Interviewer: The target is Peptidase M15A C-terminal domain-containing protein, from Actinomycetota.

Target sequence: MINIYPGGRDDIAKDKVDVRVLATISYLRETFGQVTVSCLISGHRLYARPGVVSAHIYGHAVDIAGLGNTSITGHQQPGGLTEAAVRDILLLPGEVMPKQVISLLGLGGPSFPLANHYDHIHIGW

Starting minibinder: NWLLRLFRKQVEEFKKKDEKSIIKKIIKNKKSSNKGKNKKEPEKIKIEIWQKIRKIFLKKMGKKYGKIIKKGLKKSKKEIKKEIIKEAVA

This is the structural model for those sequences.
């Protein structure tokens, strides 16, 4: 089961989303049985920071709000669901390896924490 | 999709074989070079070891499968997209 809001389904149908993003979504679904996508392209603001267009706008990012039957909100404790997911993402092949895996955890490599990522994992390329 | 199954199979091999072997080597090396002194938290030490193992694994994967994965991604985009759209729910 892959839960994606209508705008995100449209983004995929129109071929706007990078294959690495699609492969990662499918990988997480196969690994955790269910994945909830809260952001792709549609609905995201244009700028990530002043003068820098968000990777979401280019179809190079995805926000994951849930894995299995569990929300990312409240489940970012060390040793928990979010750590398991980030570790699995960080083991993807180099051709699929994200540049950023942002959550409340900092496991190194692409994985670093930002406090406003309490309700999702941001994966960017 | 065969490509995604390859991803999962290799991650499982990493967890079973390479992680265990490399952790033993790192612990052995730290004993010989850091005699009775370690101020880092146990969880931070485990993460640092894991990252070293991860870097070795990614290099090994790139040598063995990099070209195949790159081609597979280009050829599999339509199939992966169709599977996501078919399985997608609100």
């Amino acid at each position: 089961m892959i839960n994606i809001y209508p705008g995100g389904r449209d983004d995929i149908a129109k071929d706007k989303v990078d294959v690495r993003v699609l492969a990662t979504i499918s990988y997480l679904r196969e690994t955790f049985g269910q994945v909830t996508v809260s952001c792709l392209i549609s609905g995201h603001r244009l700028y990530a920071r002043p003068g820098v267009v968000s990777a979401h706008i280019y179809g190079h990012a995805v926000d994951i709000a849930g894995l299995g039957n569990t929300s990312i909100t409240g489940h970012q404790q060390p040793g928990g669901l979010t750590e398991a997911a980030v570790r699995d993402i960080l083991l993807l092949p180099g051709e699929v390896m994200p540049k950023q895996v942002i959550s409340l955890l900092g496991l190194g490599g692409p994985s670093f924490p930002l406090a406003n990522h309490y309700d999702h994992i941001h994966i960017g390329w | 999709n065969w490509l995604l199954r390859l991803f999962r199979k290799q991650v499982e091999e990493f967890k079973k074989k390479d992680e265990k072997s490399i952790i033993k080597k790192i612990i052995k090396n730290k004993k010989s070079s850091n005699k009775g002194k370690n101020k880092k938290e146990p969880e931070k030490i485990k993460i640092e070891i894991w990252q070293k193992i991860r870097k070795i694994f990614l290099k090994k994967m790139g040598k063995k499968y990099g070209k195949i994965i790159k081609k597979g991604l280009k050829k599999s985009k339509k199939e992966i997209k169709k599977e996501i759209i078919k399985e997608a729910v609100a």

Designer: Every structure and outcome here is a computed prediction, untested by experiment.

Interviewer: The first candidate carries R54K and K70R. The binder's Arg54 hydrogen-bonds to the target's Leu90 backbone and rests against Leu90 and Leu91, while Lys70 grazes the target's Glu95. Do these mutations reduce affinity?

Designer: Yes, predicted affinity falls. Arg70 gains a salt bridge to Glu95, but Lys54 loses the hydrogen bond, perhaps because lysine lacks arginine's reach. The starting design remains the baseline.

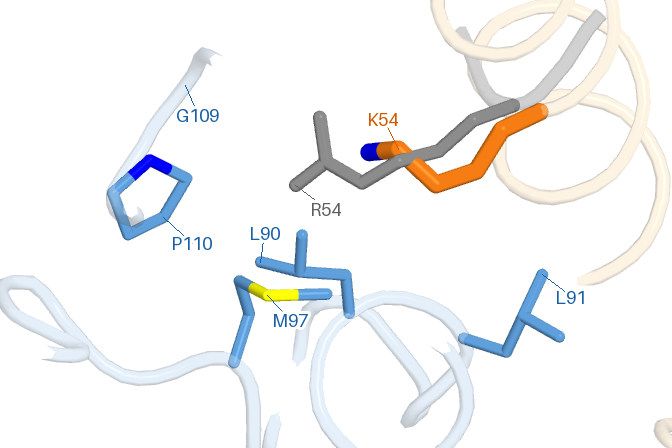
R54K near the target's Leu90 and Leu91, with the old side chain gray, the new one orange and target residues blue. These views use one predicted model apiece and draw its polar contacts as dashes; the discussion ignores those that don't recur across predictions.

Interviewer: What's the verdict on K15A with R54I? Lys15 forms a salt bridge with the target's Asp88, and Arg54 bonds to the Leu90 backbone.

Designer: Unfavourable, with far weaker predicted binding. No reliable binding arrangement emerges. Neither new side chain can make those polar interactions, and either loss could matter.

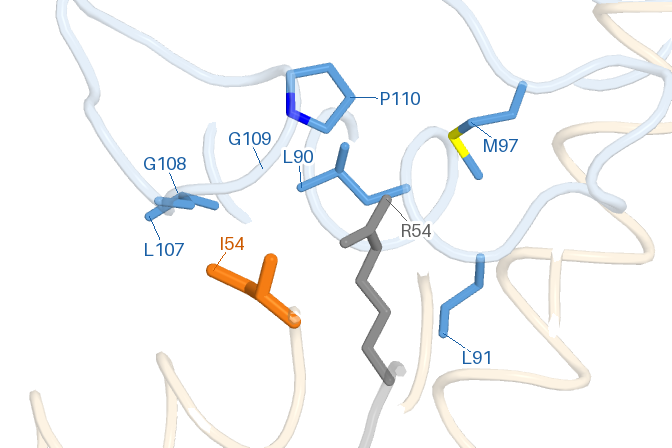
R54I laid onto the earlier pose, near the target's Leu90, Leu91 and Met97.

Interviewer: Rank E43F with K81R against the baseline. Glu43 has no lasting contact. Lys81 touches the target's Ile12 and Ala13, bonding to the Ala13 backbone and pairing with Asp15.

Designer: The candidate is predicted to bind more strongly and becomes the baseline. Arg81 bonds to the Ile12 backbone and lies against Ile12, Asp15 and Leu22. Phe43 makes no consistent contact here, so arginine's broader tip is the likelier explanation, though it isn't tested alone.

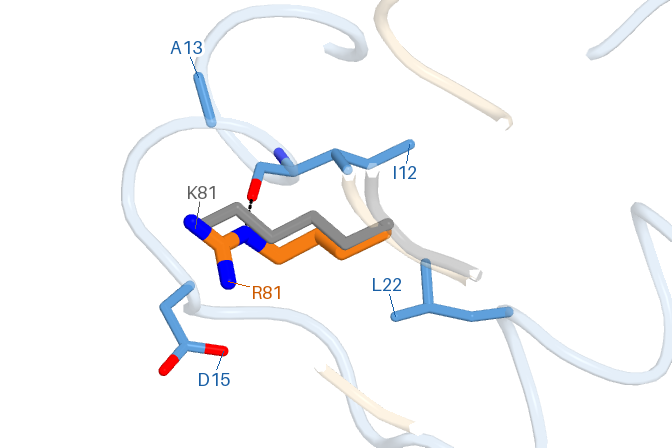
K81R among the target's Ile12, Ala13, Asp15 and Leu22.

Interviewer: Leu4 sits against the target's Ala23, Ser26 and Tyr27, and Leu73 against its Val19, Glu95 and Val96. Do L4M and L73W weaken or strengthen binding?

Designer: They weaken it greatly in the prediction. Met4 loses Ser26. Trp73 adds Ala23, but the binder's Phe7 loses the target's Leu92 and Val96, suggesting that the bulky ring disturbs neighbouring packing.

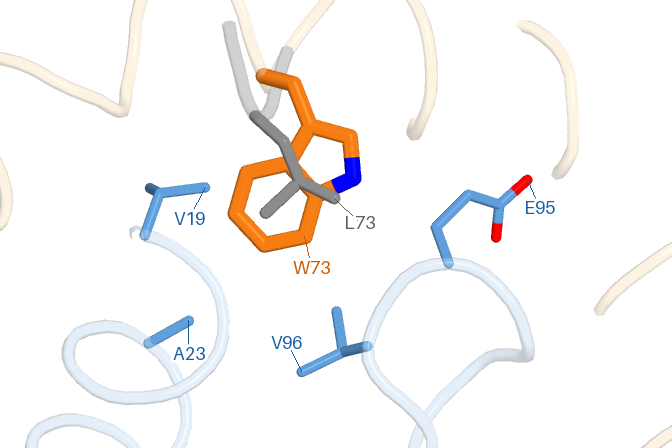
L73W beside the target's Val19, Ala23, Glu95 and Val96.

Interviewer: Next come R54H, again at the Leu90 contact, and K77L. Lys77 pairs with the target's Asp15, bonds to its Val17 backbone and touches Val19 and Leu22. Does affinity drop?

Designer: Yes, computed affinity drops sharply. His54 keeps the hydrogen bond but loses Leu91, and Leu77 retains only Val19. Both positions seem to suit a long side chain that combines packing with a polar tip.

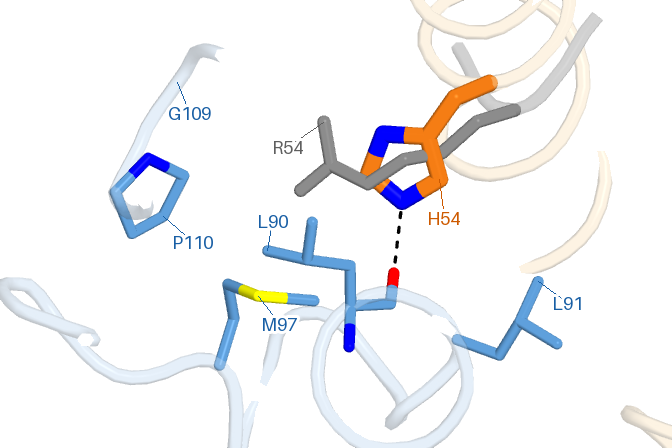
R54H near the target's Leu90, Leu91 and Met97.

Interviewer: And the verdict on R8Y with A90M? Arg8 lies against the target's Tyr27 and forms a salt bridge with Glu30. Ala90 only brushes the target's Ile4 and Arg9.

Designer: Unfavourable, as modelled binding is weaker. Tyr8 merely skims the target's Thr31. Met90 gains packing with Asn3 and Ile4 and a backbone bond to Arg9, apparently too little to offset the lost charge pair.

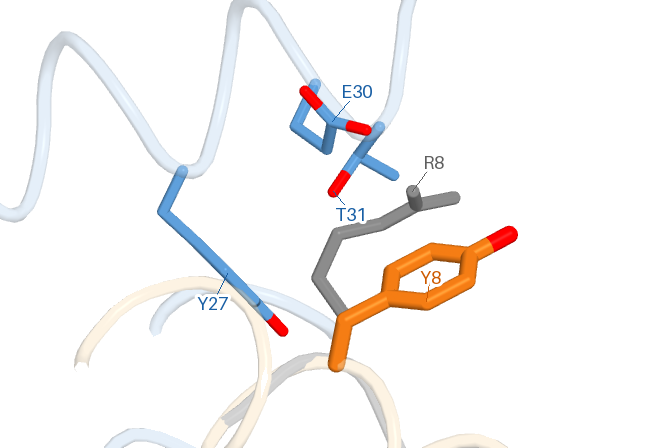
R8Y with the target's Tyr27, Glu30 and Thr31.

Interviewer: Gln51 bonds to the backbone of the target's Leu107 and Gly108, and Leu73 occupies the Val19 and Val96 patch. Which binds more strongly, Q51Y with L73K or the baseline?

Designer: The baseline, by a wide predicted margin. Neither new residue holds a contact, and the binder shifts on the target. Losing the amide's hydrogen bonds and putting a charge against valines could both contribute.

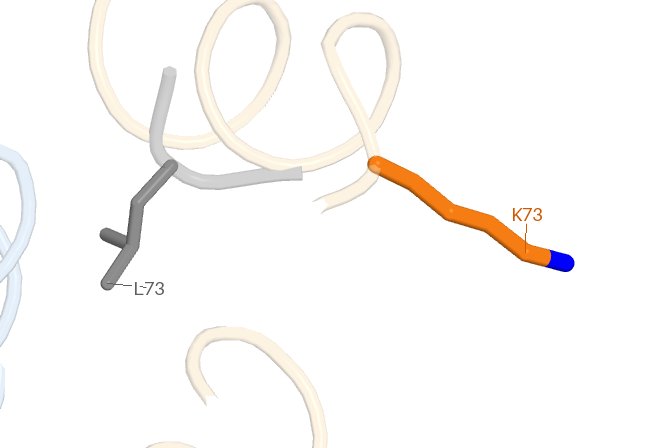
L73K with the old binder laid onto the new pose, and no target residue close enough to draw.

Interviewer: Do I47G and L58W weaken or strengthen binding? Ile47 touches the target's Leu107, and Leu58 its Leu91 and Met97.

Designer: They're predicted to weaken it substantially. Gly47 hardly reaches the target, and glycine tends to destabilize helices. Trp58 bonds to the Leu91 backbone but lies against Leu92 and Pro93, possibly too large for leucine's place.

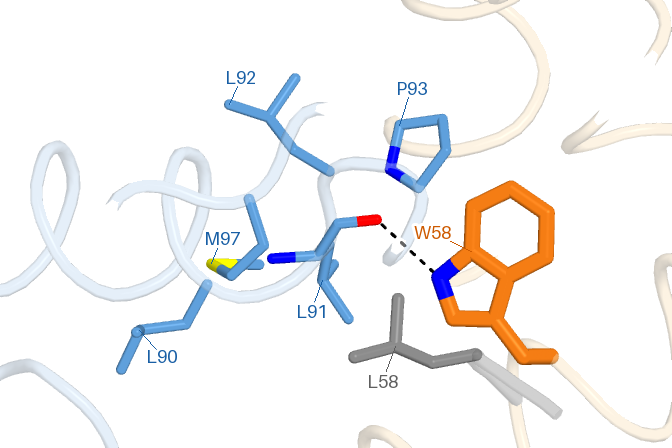
L58W near the target's Leu91, Leu92, Pro93 and Met97.

Interviewer: Now L73H, at the valine patch, with I84W. Ile84 nestles against the target's Ile2, Leu22 and Ile25. Do they reduce affinity?

Designer: Yes, expected affinity falls steeply, and the complex has no dependable pose. Contacts can't explain this, though both mutations put rings where branched aliphatic side chains fit.

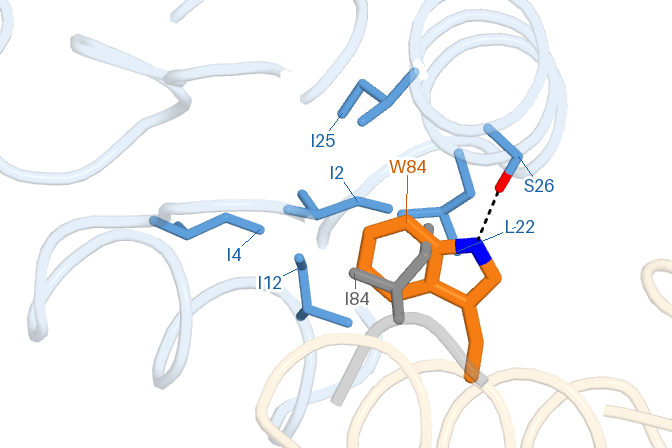
I84W near the target's Ile2, Leu22 and Ile25.

Interviewer: What's the verdict on L73F with I80V? Leu73 touches Val19, Glu95 and Val96, and Ile80 touches the target's Leu22.

Designer: Unfavourable, with much weaker computed binding. Phe73 keeps only Val96, Val80 loses contact, and the binder's Lys77 and Arg81 lose their bonds to the target's backbone. Shape probably matters here as well as hydrophobicity.

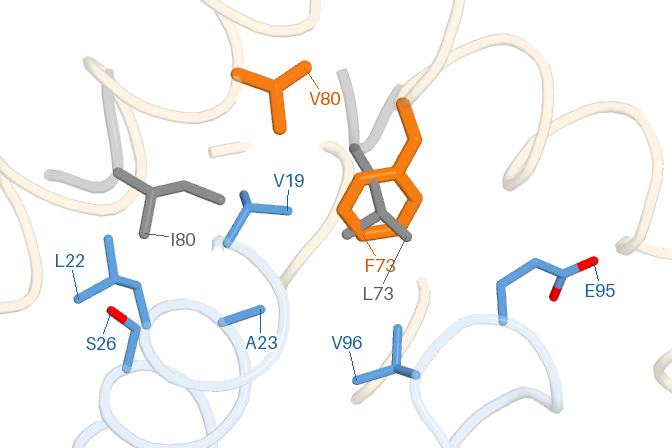
L73F and I80V near the target's Val19, Leu22 and Val96.

Interviewer: Rank R54K with R81E against the baseline. Arg54 bonds to the target's Leu90, and Arg81 to its Ile12, beside Asp15.

Designer: The baseline is predicted to bind far more strongly. Lys54 again loses its hydrogen bond. Glu81 loses one too and places a negative charge beside Asp15. That repulsion may be why this fares worse than the earlier R54K candidate.

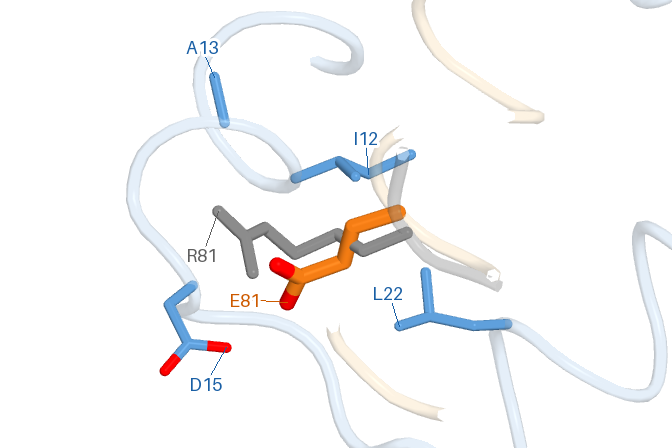
R81E among the target's Ile12, Asp15 and Leu22.

Interviewer: Trp50 covers the target's Arg87, Leu90 and Leu91, and Phe57 also touches Leu91. Do W50E and F57Q weaken or strengthen binding?

Designer: They weaken modelled binding severely. Glu50 forms a salt bridge with Arg87 but leaves both leucines, and Gln57 has no stable contact. A charge pair seems a poor substitute for covering that hydrophobic surface.

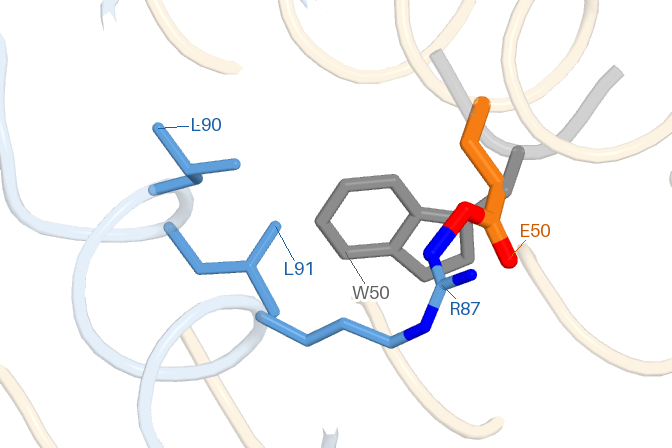
W50E beside the target's Arg87, Leu90 and Leu91.

Interviewer: Do F7M and V89N reduce affinity? Phe7 meets the target's Tyr27, Leu92, Pro93 and Val96. Val89 touches its Met1 and Asn3, with backbone bonds to Ile2, Ile4 and Arg9.

Designer: No, they raise predicted affinity, and this becomes the baseline. Met7 keeps phenylalanine's partners and adds Ala23, while the binder's Gln10 gains a bond to the target's Leu91 backbone. Asn89 has only a hydrogen bond to Arg9. Flexible methionine may fit better, but the mutations' contributions can't be separated.

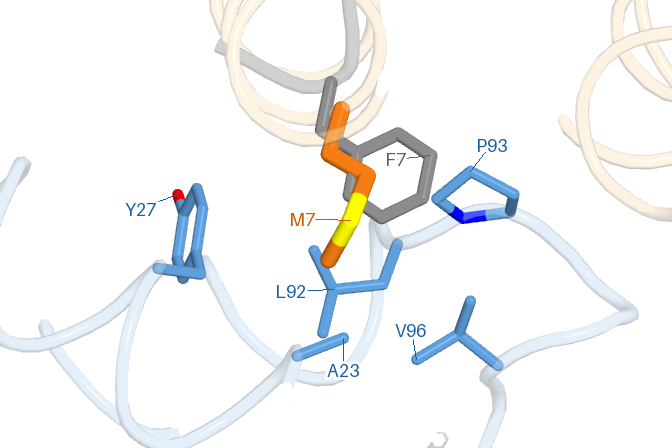
F7M among the target's Ala23, Tyr27, Leu92, Pro93 and Val96.

Interviewer: What's the verdict on L6H with I69V? Leu6 has no regular contact, and Ile69 leans on the target's Pro93 and Glu95.

Designer: Unfavourable, as predicted binding weakens. His6 stays clear of the target and Val69 keeps both partners. The binder's Lys77 loses its bond to Val17, but the contacts offer no clear cause.

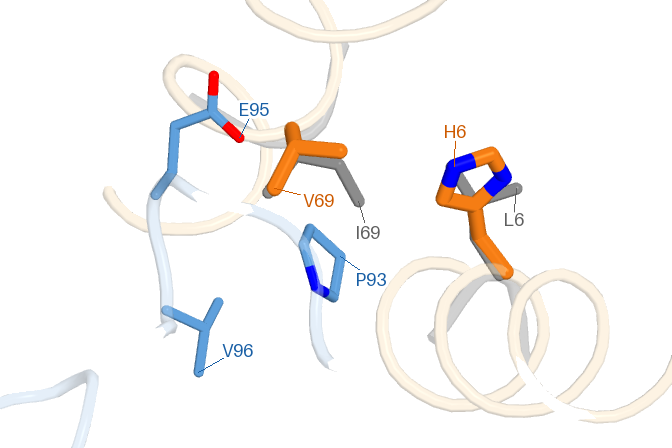
I69V and L6H, shown with the target's Pro93, Glu95 and Val96.

Interviewer: Neither Lys46 nor Glu48 steadily touches the target. Which binds more strongly, K46H with E48K or the baseline?

Designer: Neither; they look about equivalent in the prediction, so the baseline stays. His46 gains a hydrogen bond to the target's Arg87, and Lys48 has no partner. A bond at the interface's edge may add little.

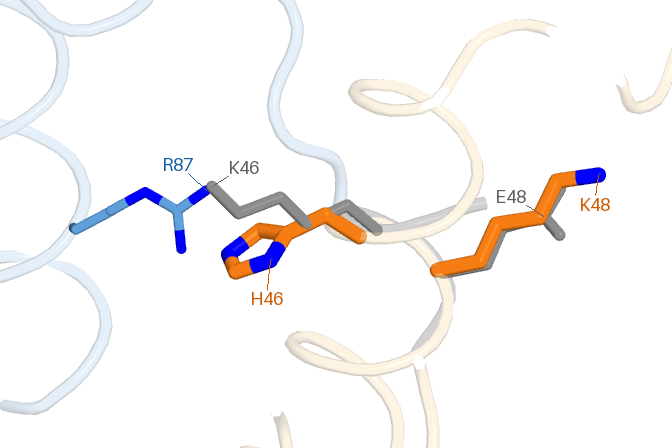
K46H and E48K, shown with the target's Arg87.

Interviewer: Do W50S and I84V weaken or strengthen binding? Trp50 spans the target's Arg87, Leu90 and Leu91, and Ile84 meets its Ile2, Leu22 and Ile25.

Designer: They weaken computed binding. Ser50 scarcely reaches Arg87 and Val84 loses Ile25, so both smaller side chains probably leave hydrophobic surface uncovered.

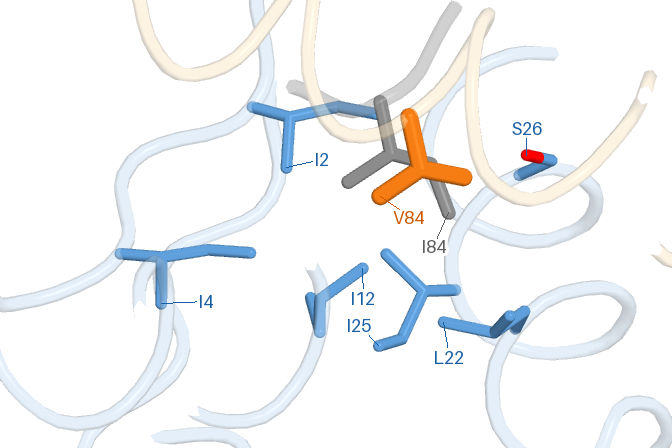
I84V near the target's Ile2, Leu22 and Ile25.

Interviewer: Which design is best overall?

Designer: The one carrying F7M, E43F, K81R and V89N, predicted to bind more strongly than the start. In its model, Phe43 touches the target's Pro78, and Arg81 forms a salt bridge with Asp15.

Final sequence: NWLLRLMRKQVEEFKKKDEKSIIKKIIKNKKSSNKGKNKKEPFKIKIEIWQKIRKIFLKKMGKKYGKIIKKGLKKSKKEIRKEIIKEANA

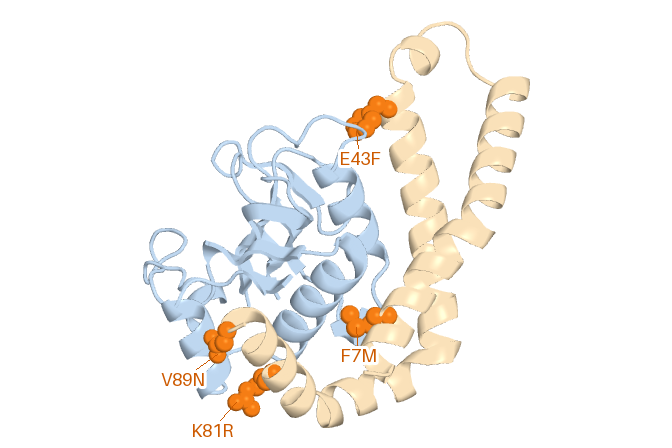
The final complex, with the target pale blue, the binder pale orange and side chains that differ from the start as orange spheres.

Interviewer: What does this target want from a binder?

Designer: The predictions favor well-fitted hydrophobic side chains: Trp50 and Leu58 around the target's Leu91, Met7 between its Tyr27 and Pro93, Leu73 against its Val19 and Val96, and Ile80 and Ile84 around its Leu22. They also favor Arg54 and Gln51 bonding to the target's backbone, Lys77 and Arg81 beside its Asp15, Arg8 by its Glu30, and Lys15 by its Asp88.

Because mutations come in pairs, each preference is an inference. Still, the predictions argue against rings or lysine at binder position 73, tryptophan at 58 or 84, replacing Arg54, an acid at 81, and trading hydrophobic coverage for smaller or polar side chains.